# Nanobody variants against a PVC group acylphosphatase

The target is an acylphosphatase from the PVC group of bacteria.

Target sequence: MSAETTHLQARFHGRVQGVGFRFYTIQLARGYAVSGFVRNEADGTVWLEAEGEEAEVKRFLGALREGMSAFIRQCDETYGCREPQFSGFNLG

Starting nanobody, numbered sequentially rather than by an antibody scheme: QVQLQESGGGLVQAGGSLRLSCAVSGIILSSYVLYWYRQAPGKQRELVAIIISGDRTFYADSAKGRFTISRDNTKNTVYLQMDNLKPEDTAVYYCNASNIDGDYWGQGTQVTVSS

A model of the two together, with the target as the first chain:
């Protein structure tokens, strides 16, 4: 019961591959209590999943969008709640 | 048009320091994310440091604590201060300015660290 955590799924559109987006995301995540992964998708987007306390996950996403705003045209985000499934923050 | 020109490379003894400069023309630096990359012979080019809006900086683990990226918007110049240099830092160093509209690279400057 008490093992559930906030689960973010996000897709970033724009010039988001080949610009250090995943590197920035991993470095940024070290300053937040979140776990998950980030990966490039074949369609040119970047996919992100993150889990943690709701406020922390939202602050993480906000900081990521602000820091990479020069490259992001659109971010599609969905929040859910589930048991934790990630350890650390890695390349997916 | 847009030009990025690195300088400040050279030969230095291990433990020494170098300051790389990247003179930029044709763009307004504040509208771009600014990077230093490096590439050693036979290796893939790797990201070293990023400076984004608000002058927030991020570093690869190999550079953290030894290298500092900065910029001077009045001189339209990006810098990489490199301290406590190691032979493993030997590479061609490139500056890069990029955003959703453009991606611009310098031609690189050689850094060689002797033991």
């Amino acid at each position: 019961m008490s093992a559930e955590t906030t689960h973010l799924q996000a897709r970033f559109h724009g010039r988001v591959q080949g610009v250090g987006f995943r590197f920035y995301t991993i470095q940024l995540a070290r300053g937040y209590a979140v776990s998950g992964f980030v990966r490039n998708e074949a369609d040119g987007t970047v996919w992100l999943e993150a889990e943690g306390e709701e406020a922390e996950v939202k602050r993480f996403l906000g900081a990521l969008r602000e820091g990479m705003s020069a490259f992001i045209r659109q971010c599609d985000e969905t929040y859910g709640c589930r048991e934790p499934q990630f350890s650390g923050f890695n390349l997916g | 048009q847009v030009q990025l020109q690195e300088s400040g490379g050279g030969l230095v003894q291990a433990g020494g320091s170098l300051r790389l400069s990247c003179a930029v023309s044709g763009i307004i630096l504040s509208s771009y994310v600014l990077y230093w990359y490096r590439q050693a012979p036979g290796k893939q080019r790797e990201l070293v440091a990023i400076i984004i809006s608000g002058d927030r900086t991020f570093y690869a683990d190999s550079a953290k604590g030894r290298f500092t990226i900065s910029r001077d918007n009045t001189k339209n110049t990006v810098y990489l201060q490199m301290d406590n240099l190691k032979p493993e830092d030997t590479a061609v160093y490139y500056c890069n300015a990029s955003n959703i509209d453009g991606d611009y690279w310098g031609q690189g400057t050689q850094v060689t660290v002797s033991s």

Nothing here was measured, and all structures and outcomes come from computational prediction.

## CDR2 and the helix bearing Phe23 and Tyr24

The edit I50L, in CDR2, gives a predicted gain over the starting nanobody. Both isoleucine and leucine lie against the target's Phe23, as suits an aliphatic side chain facing an aromatic ring. They differ only in where they branch, and the unchanged contact does not explain the gain. This variant becomes the reference, the leading design on which the next variant is built and against which it is judged.

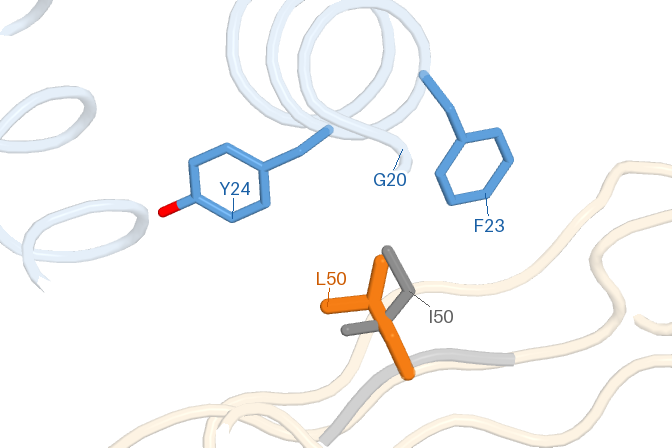
The I50L edit beside target Gly20, Phe23 and Tyr24, with the old side chain in gray, the new one in orange and target residues in blue. Here and below, any dashes link polar atoms that lie close in one sampled model; the text follows the consensus of the predictions, so the two can differ.

With F58E, also in CDR2, predicted affinity rises. The binder's Phe58 rests against Tyr24, Gln27 and Leu28 on a target helix, whereas Glu58 keeps Tyr24 and Gln27 and trades Leu28 for Phe23. Its neighbors in the binder also engage: Leu50 now reaches the target's Tyr24, and Arg56 both lies against that tyrosine and hydrogen bonds to it. Replacing the ring with a slimmer, polar side chain may let CDR2 settle more closely around Tyr24. Glu58 is carried forward.

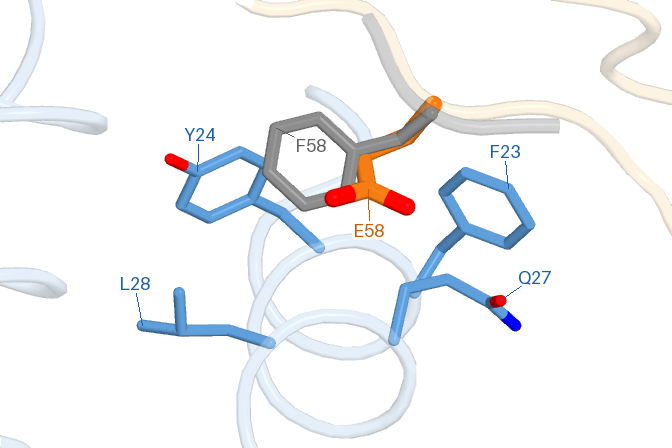
The F58E edit with target Phe23, Tyr24, Gln27 and Leu28.

## CDR3 and the surrounding loops

The pair I52T/I100M produces a predicted loss. In CDR2, Thr52 meets the target's Tyr24 and Gly67 just as isoleucine does. In CDR3, Met100 preserves the main-chain hydrogen bond with target Ala70 and the contacts with Phe71 and Arg73, and it extends to Arg15. Elsewhere, binder Glu58 parts from target Phe23, and binder Asn99 from target Ala70. These lapses could contribute, but the loss cannot be assigned to either edit, and neither is adopted.

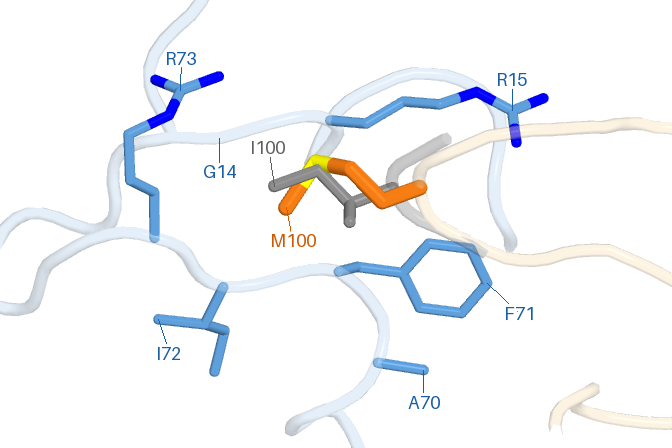
The I100M edit with target Arg15, Ala70, Phe71 and Arg73.

Y59M/N99Y/D103A is predicted to be severely damaging. Position 59 in CDR2 only grazes the target's Phe23 and Gln27 before and after, and position 103 in CDR3 is similarly marginal to target Arg15. Tyr99 keeps the backbone hydrogen bond to Arg15 but lacks the contact that Asn99 makes with target Ala70. A bulky ring may fit poorly in this loop, and alanine removes a negative charge near an arginine, but the three edits cannot be separated. The reference stands.

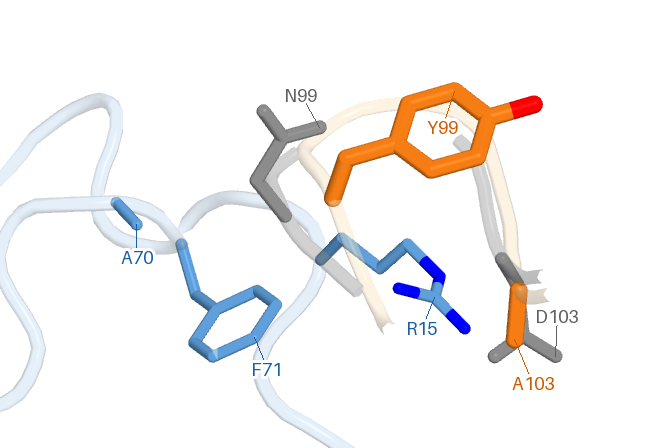
The N99Y and D103A edits with target Arg15, Ala70 and Phe71.

Predicted affinity falls with S98N, in CDR3. Asparagine reproduces both the serine's hydrogen bond to target Arg15 and its contact with Phe71, while the binder's Ile100 loses touch with target Arg73. The larger amide may nudge the loop without offering a new interaction, although the contacts give little to go on. Serine remains in the reference.

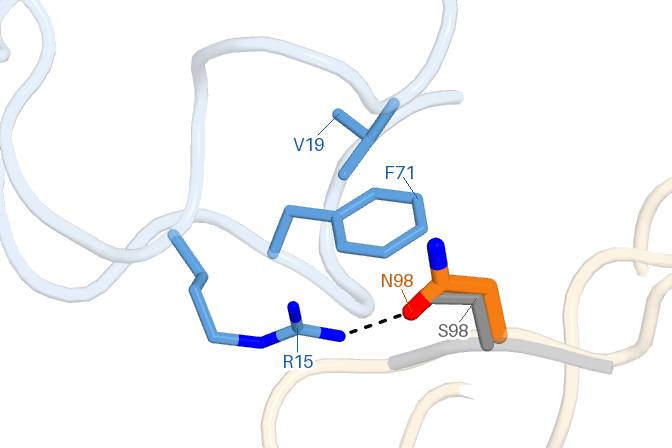
The S98N edit with target Arg15, Val19 and Phe71.

The CDR2 edit R56S brings a predicted loss. The binder's Arg56 lies along the target's Tyr24 and hydrogen bonds to it, whereas Ser56 has no lasting contact with the target. Arginine combines a long stem with a polar tip, both useful against a tyrosine, and serine is probably too short to replace either. Arg56 is retained.

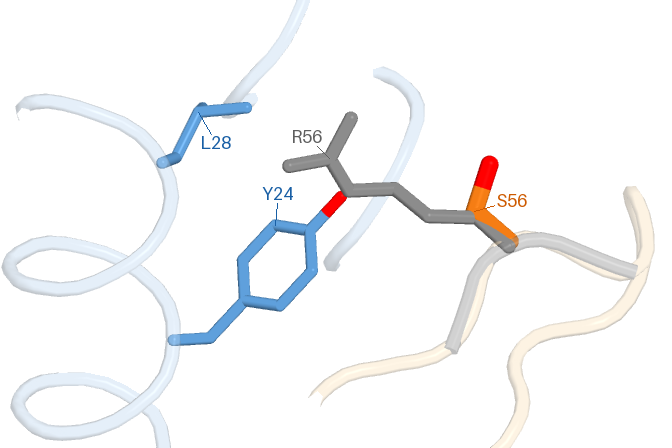
The R56S edit with target Tyr24 and Leu28.

For I100T, in CDR3, the outcome is a large predicted loss. Thr100 maintains the main-chain hydrogen bond with target Ala70 and even adds a bond to that residue's backbone, but it gives up the isoleucine's packing against target Phe71 and Arg73. Nonpolar bulk therefore seems to be worth more here than extra hydrogen bonding. The edit is discarded.

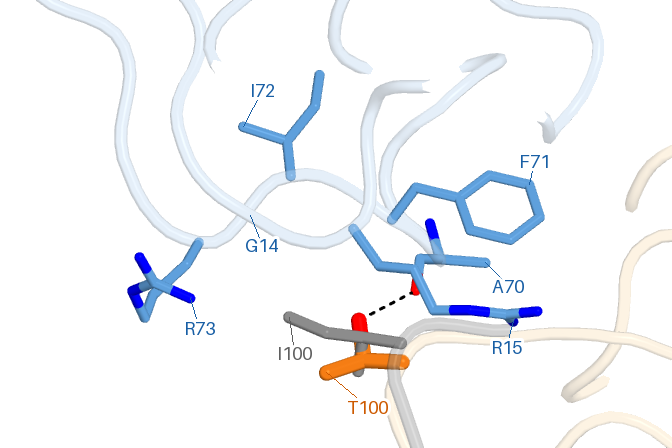
The I100T edit with target Arg15, Ala70, Phe71 and Arg73.

Predicted affinity drops steeply with Y35N/R56V/I100V, which alters all three CDRs. In the reference, Tyr35 of CDR1 hydrogen bonds to the backbone of target Val19 and touches Val19 and Phe71. Binder Arg56 engages target Tyr24, and binder Ile100 engages target Ala70, Phe71 and Arg73. The variant cannot be placed reliably on the target, so its new contacts are unknown. Shortening all three side chains plausibly removes too much support at once, though the share of each is unresolved. None of the edits is kept.

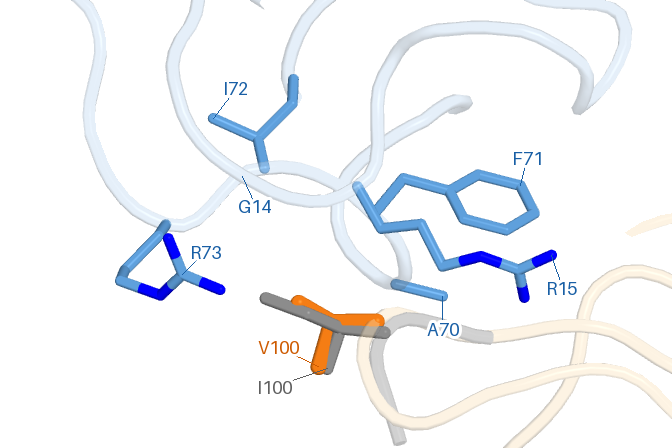
The I100V edit with target Arg15, Ala70, Phe71 and Arg73.

S98T, in CDR3, is predicted to be damaging. Thr98 still touches the target's Phe71 but lacks the serine's hydrogen bond to Arg15, perhaps because the added methyl group reorients the hydroxyl. That bond cannot be the whole account of this position, since asparagine preserves it and also fares worse than serine. The reference is unchanged.

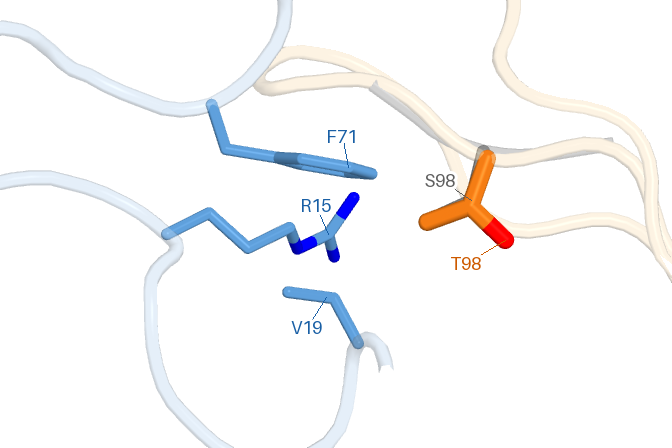
The S98T edit with target Arg15, Val19 and Phe71.

The combination I52T/S98K/I100M yields a predicted gain. Thr52 again preserves the contacts with target Tyr24 and Gly67. Met100 holds on to target Ala70, Phe71 and Arg73 and adds Gly14 and Arg15. Lys98 forgoes the serine's hydrogen bond to Arg15 and lies against target Val19 as well as Phe71.

Because I52T/I100M alone is a predicted loss on the same reference, S98K is what reverses the outcome in this background. The lysine's long hydrocarbon stem probably covers nonpolar surface that serine, threonine and asparagine do not reach. Binder Glu58 and Asn99 again lose target Phe23 and Ala70, respectively, so those lapses do not preclude a gain. All three edits enter the reference.

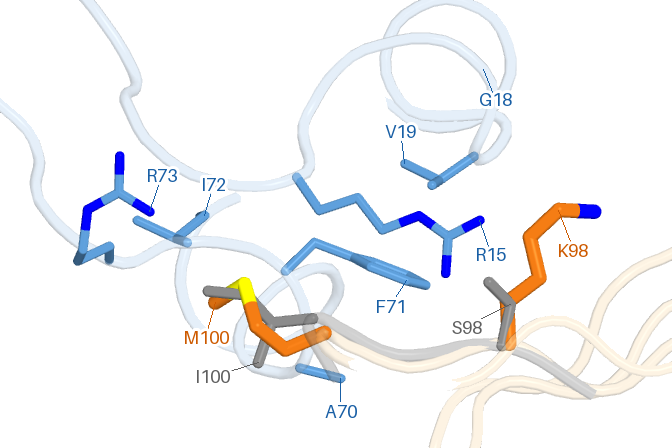
The S98K and I100M edits with target Arg15, Val19, Ala70, Phe71 and Arg73.

## CDR2 and the adjoining framework

L50I/S53I is predicted to be advantageous. Position 50 returns to isoleucine and stays against the target's Phe23 and Tyr24. Position 53 remains peripheral, brushing target Ser69 as serine and Ala70 as isoleucine. The framework residue Ala60 gains contact with target Phe23, while binder Met100 and Asp103 lose their packing against target Arg73 and Arg15, respectively. A small adjustment in how the nanobody sits may be responsible, but neither edit can be credited alone, and the result does not show that isoleucine outperforms leucine at position 50. The variant becomes the reference.

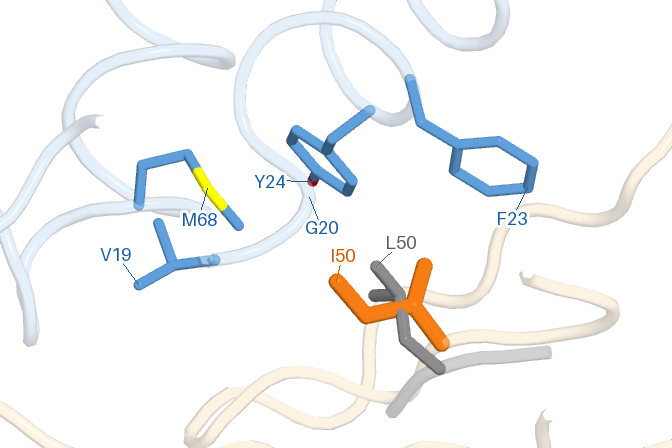
The L50I edit with target Val19, Phe23, Tyr24 and Met68.

A large predicted loss follows E58K/N99L. Lys58 keeps the glutamate's contacts with target Tyr24 and Gln27 and adds Leu28, and Leu99 preserves the backbone hydrogen bond to target Arg15. The contacts thus offer no evident explanation. Reversing the charge near the binder's own Arg56 may be unfavorable, as may removing the polar amide from position 99, but the two effects are confounded. Glu58 and Asn99 stay.

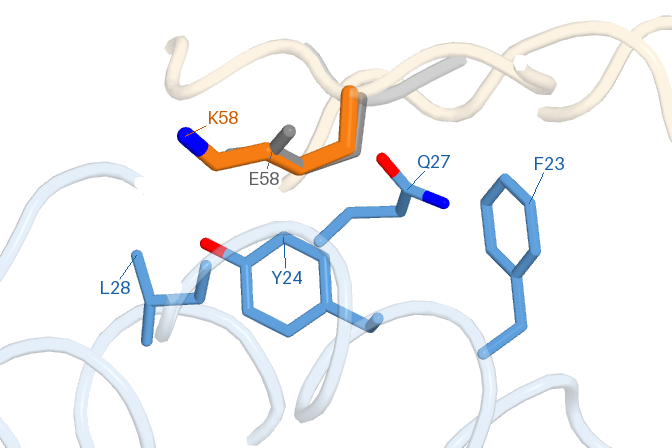
The E58K edit with target Phe23, Tyr24, Gln27 and Leu28.

The CDR2 edit Y59F is predicted to be tolerated, with essentially no change. The binder's Tyr59 hydrogen bonds through its backbone to target Gln27, whereas Phe59 only skims Phe23 and Gln27. Neither that bond nor the tyrosine hydroxyl appears to count for much. With no advantage in the exchange, the reference keeps tyrosine.

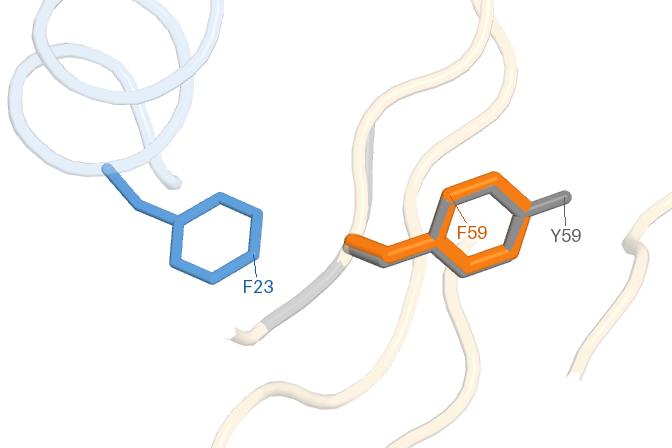
The Y59F edit with target Phe23.

With E58F, which restores the starting residue, predicted affinity falls sharply. Phe58 touches target Leu28 in addition to Tyr24 and Gln27, and binder Met100 and Asp103 regain their packing against target Arg73 and Arg15. However, binder Ile50 loses target Tyr24, and binder Ala60 loses target Phe23. This mirrors F58E and supports the inference that a ring at position 58 keeps its neighbors from closing on the helix. Glutamate, now favored over phenylalanine in two backgrounds, is retained.

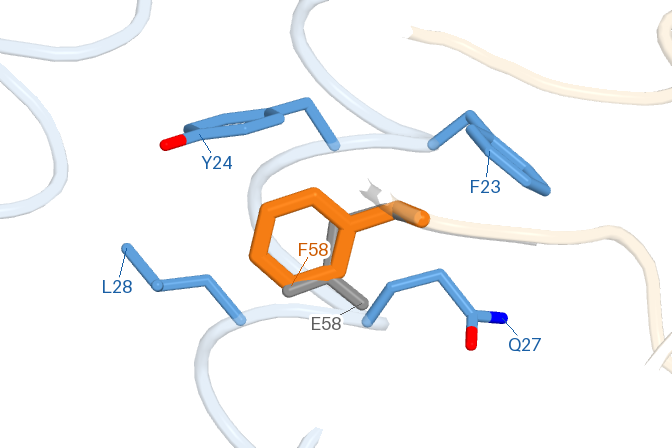
The E58F edit with target Phe23, Tyr24, Gln27 and Leu28.

## CDR3 around Arg15 and Phe71

M100D is predicted to be highly damaging. The binder's Met100 lies against target Arg15 and Phe71 and shares a main-chain hydrogen bond with Ala70. Asp100 makes no persistent contact, and the nanobody shifts on the target. Although target arginines are nearby, a short, charged side chain seems unable to stand in for a nonpolar one, in agreement with I100T. Methionine stays.

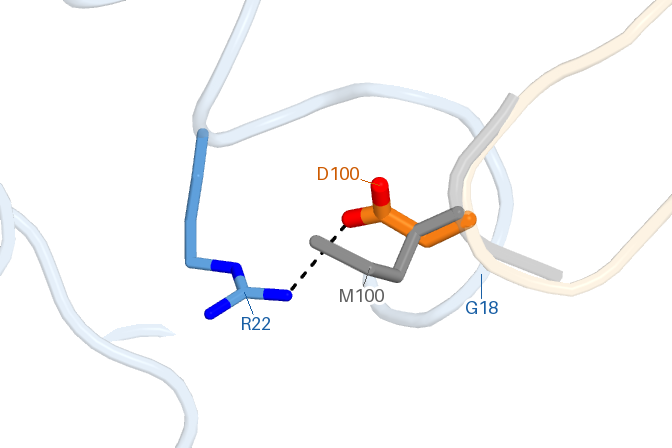
The M100D edit with target Gly18 and Arg22, the old binder being laid onto the new pose.

The variant I53V/K98H shows a predicted loss. Val53, like isoleucine, makes only glancing contact with target Ala70. His98 retains Val19 and Phe71 on the target and adds a hydrogen bond to Arg15, but the rest of CDR3 rearranges its contacts. Met100 exchanges its packing against Arg15 for a backbone hydrogen bond and regains target Arg73, while Gly102 loses its backbone hydrogen bond to Arg15 and Asp103 its salt bridge. The rigid imidazole may disturb a loop that accommodates flexible lysine, though a contribution from I53V cannot be excluded. Neither edit is adopted.

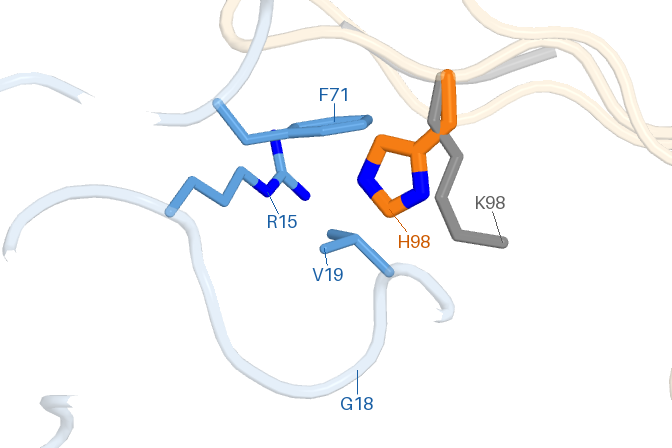
The K98H edit with target Arg15, Gly18, Val19 and Phe71.

G102N/D103K, in CDR3, leaves predicted affinity about level. Asn102 preserves the glycine's backbone hydrogen bond to target Arg15, but Lys103 replaces a salt bridge with a positive charge close to that arginine. Meanwhile, binder Ile53 settles against target Ala70, and binder Lys98 hydrogen bonds to the backbone of target Gly18. These additions may offset the repulsion, or the salt bridge may simply contribute little. The reference is not replaced.

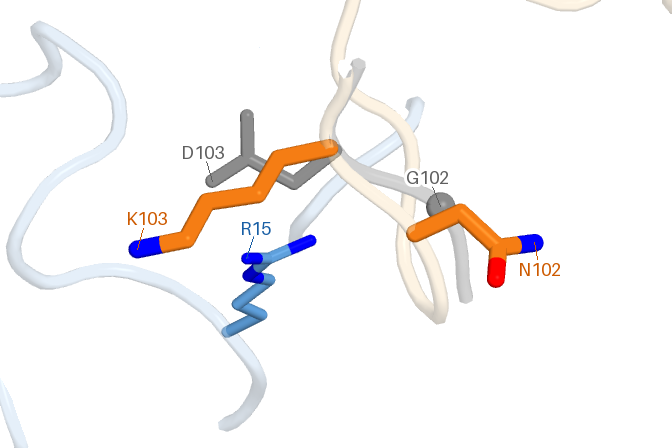
The G102N and D103K edits with target Arg15.

## The interface as a whole

The best design is the reference established by L50I/S53I. It differs from the starting nanobody by I52T/S53I/F58E/S98K/I100M, shows a large predicted gain over it, and has a confidently modelled interface.

Its sequence is: QVQLQESGGGLVQAGGSLRLSCAVSGIILSSYVLYWYRQAPGKQRELVAIITIGDRTEYADSAKGRFTISRDNTKNTVYLQMDNLKPEDTAVYYCNAKNMDGDYWGQGTQVTVSS

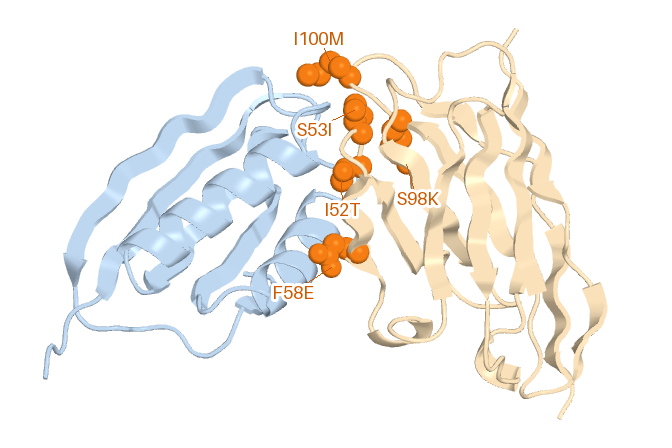
The final complex, with the target in pale blue, the binder in pale orange and the side chains that differ from the start as orange spheres.

Against the target helix bearing Phe23, Tyr24 and Gln27, the predictions favor an aliphatic residue at binder position 50 and glutamate rather than phenylalanine at 58, with Leu47, Thr52 and Ala60 completing the packing. Arginine is preferred to serine at position 56, where the final model shows a salt bridge to target Glu66. The framework adds a salt bridge from Asp61 to target Arg30 and a hydrogen bond from Lys64 to target Gln27, although neither position is varied.

On the target loops bearing Arg15, Val19, Ala70 and Phe71, the predictions favor a long, flexible lysine at binder position 98, at least alongside Thr52 and Met100. Position 100 calls for a sizeable nonpolar side chain, methionine or isoleucine, with its backbone bonded to Ala70. In CDR1, Val33 covers Phe71 and Tyr35 bonds to the Val19 backbone, while binder positions 99, 102 and 103 hold Arg15. Tyr35 and Asn99 are prudent to keep, although they are only ever changed together with other residues. There appears to be more latitude at positions 102 and 103, and for phenylalanine at 59.

The predictions disfavor threonine or aspartate at binder position 100, asparagine or threonine at 98, and the shortening of several contact residues at once. They do not reward an added hydrogen bond or contact that comes at the expense of packing around the target's Phe23, Tyr24 and Phe71.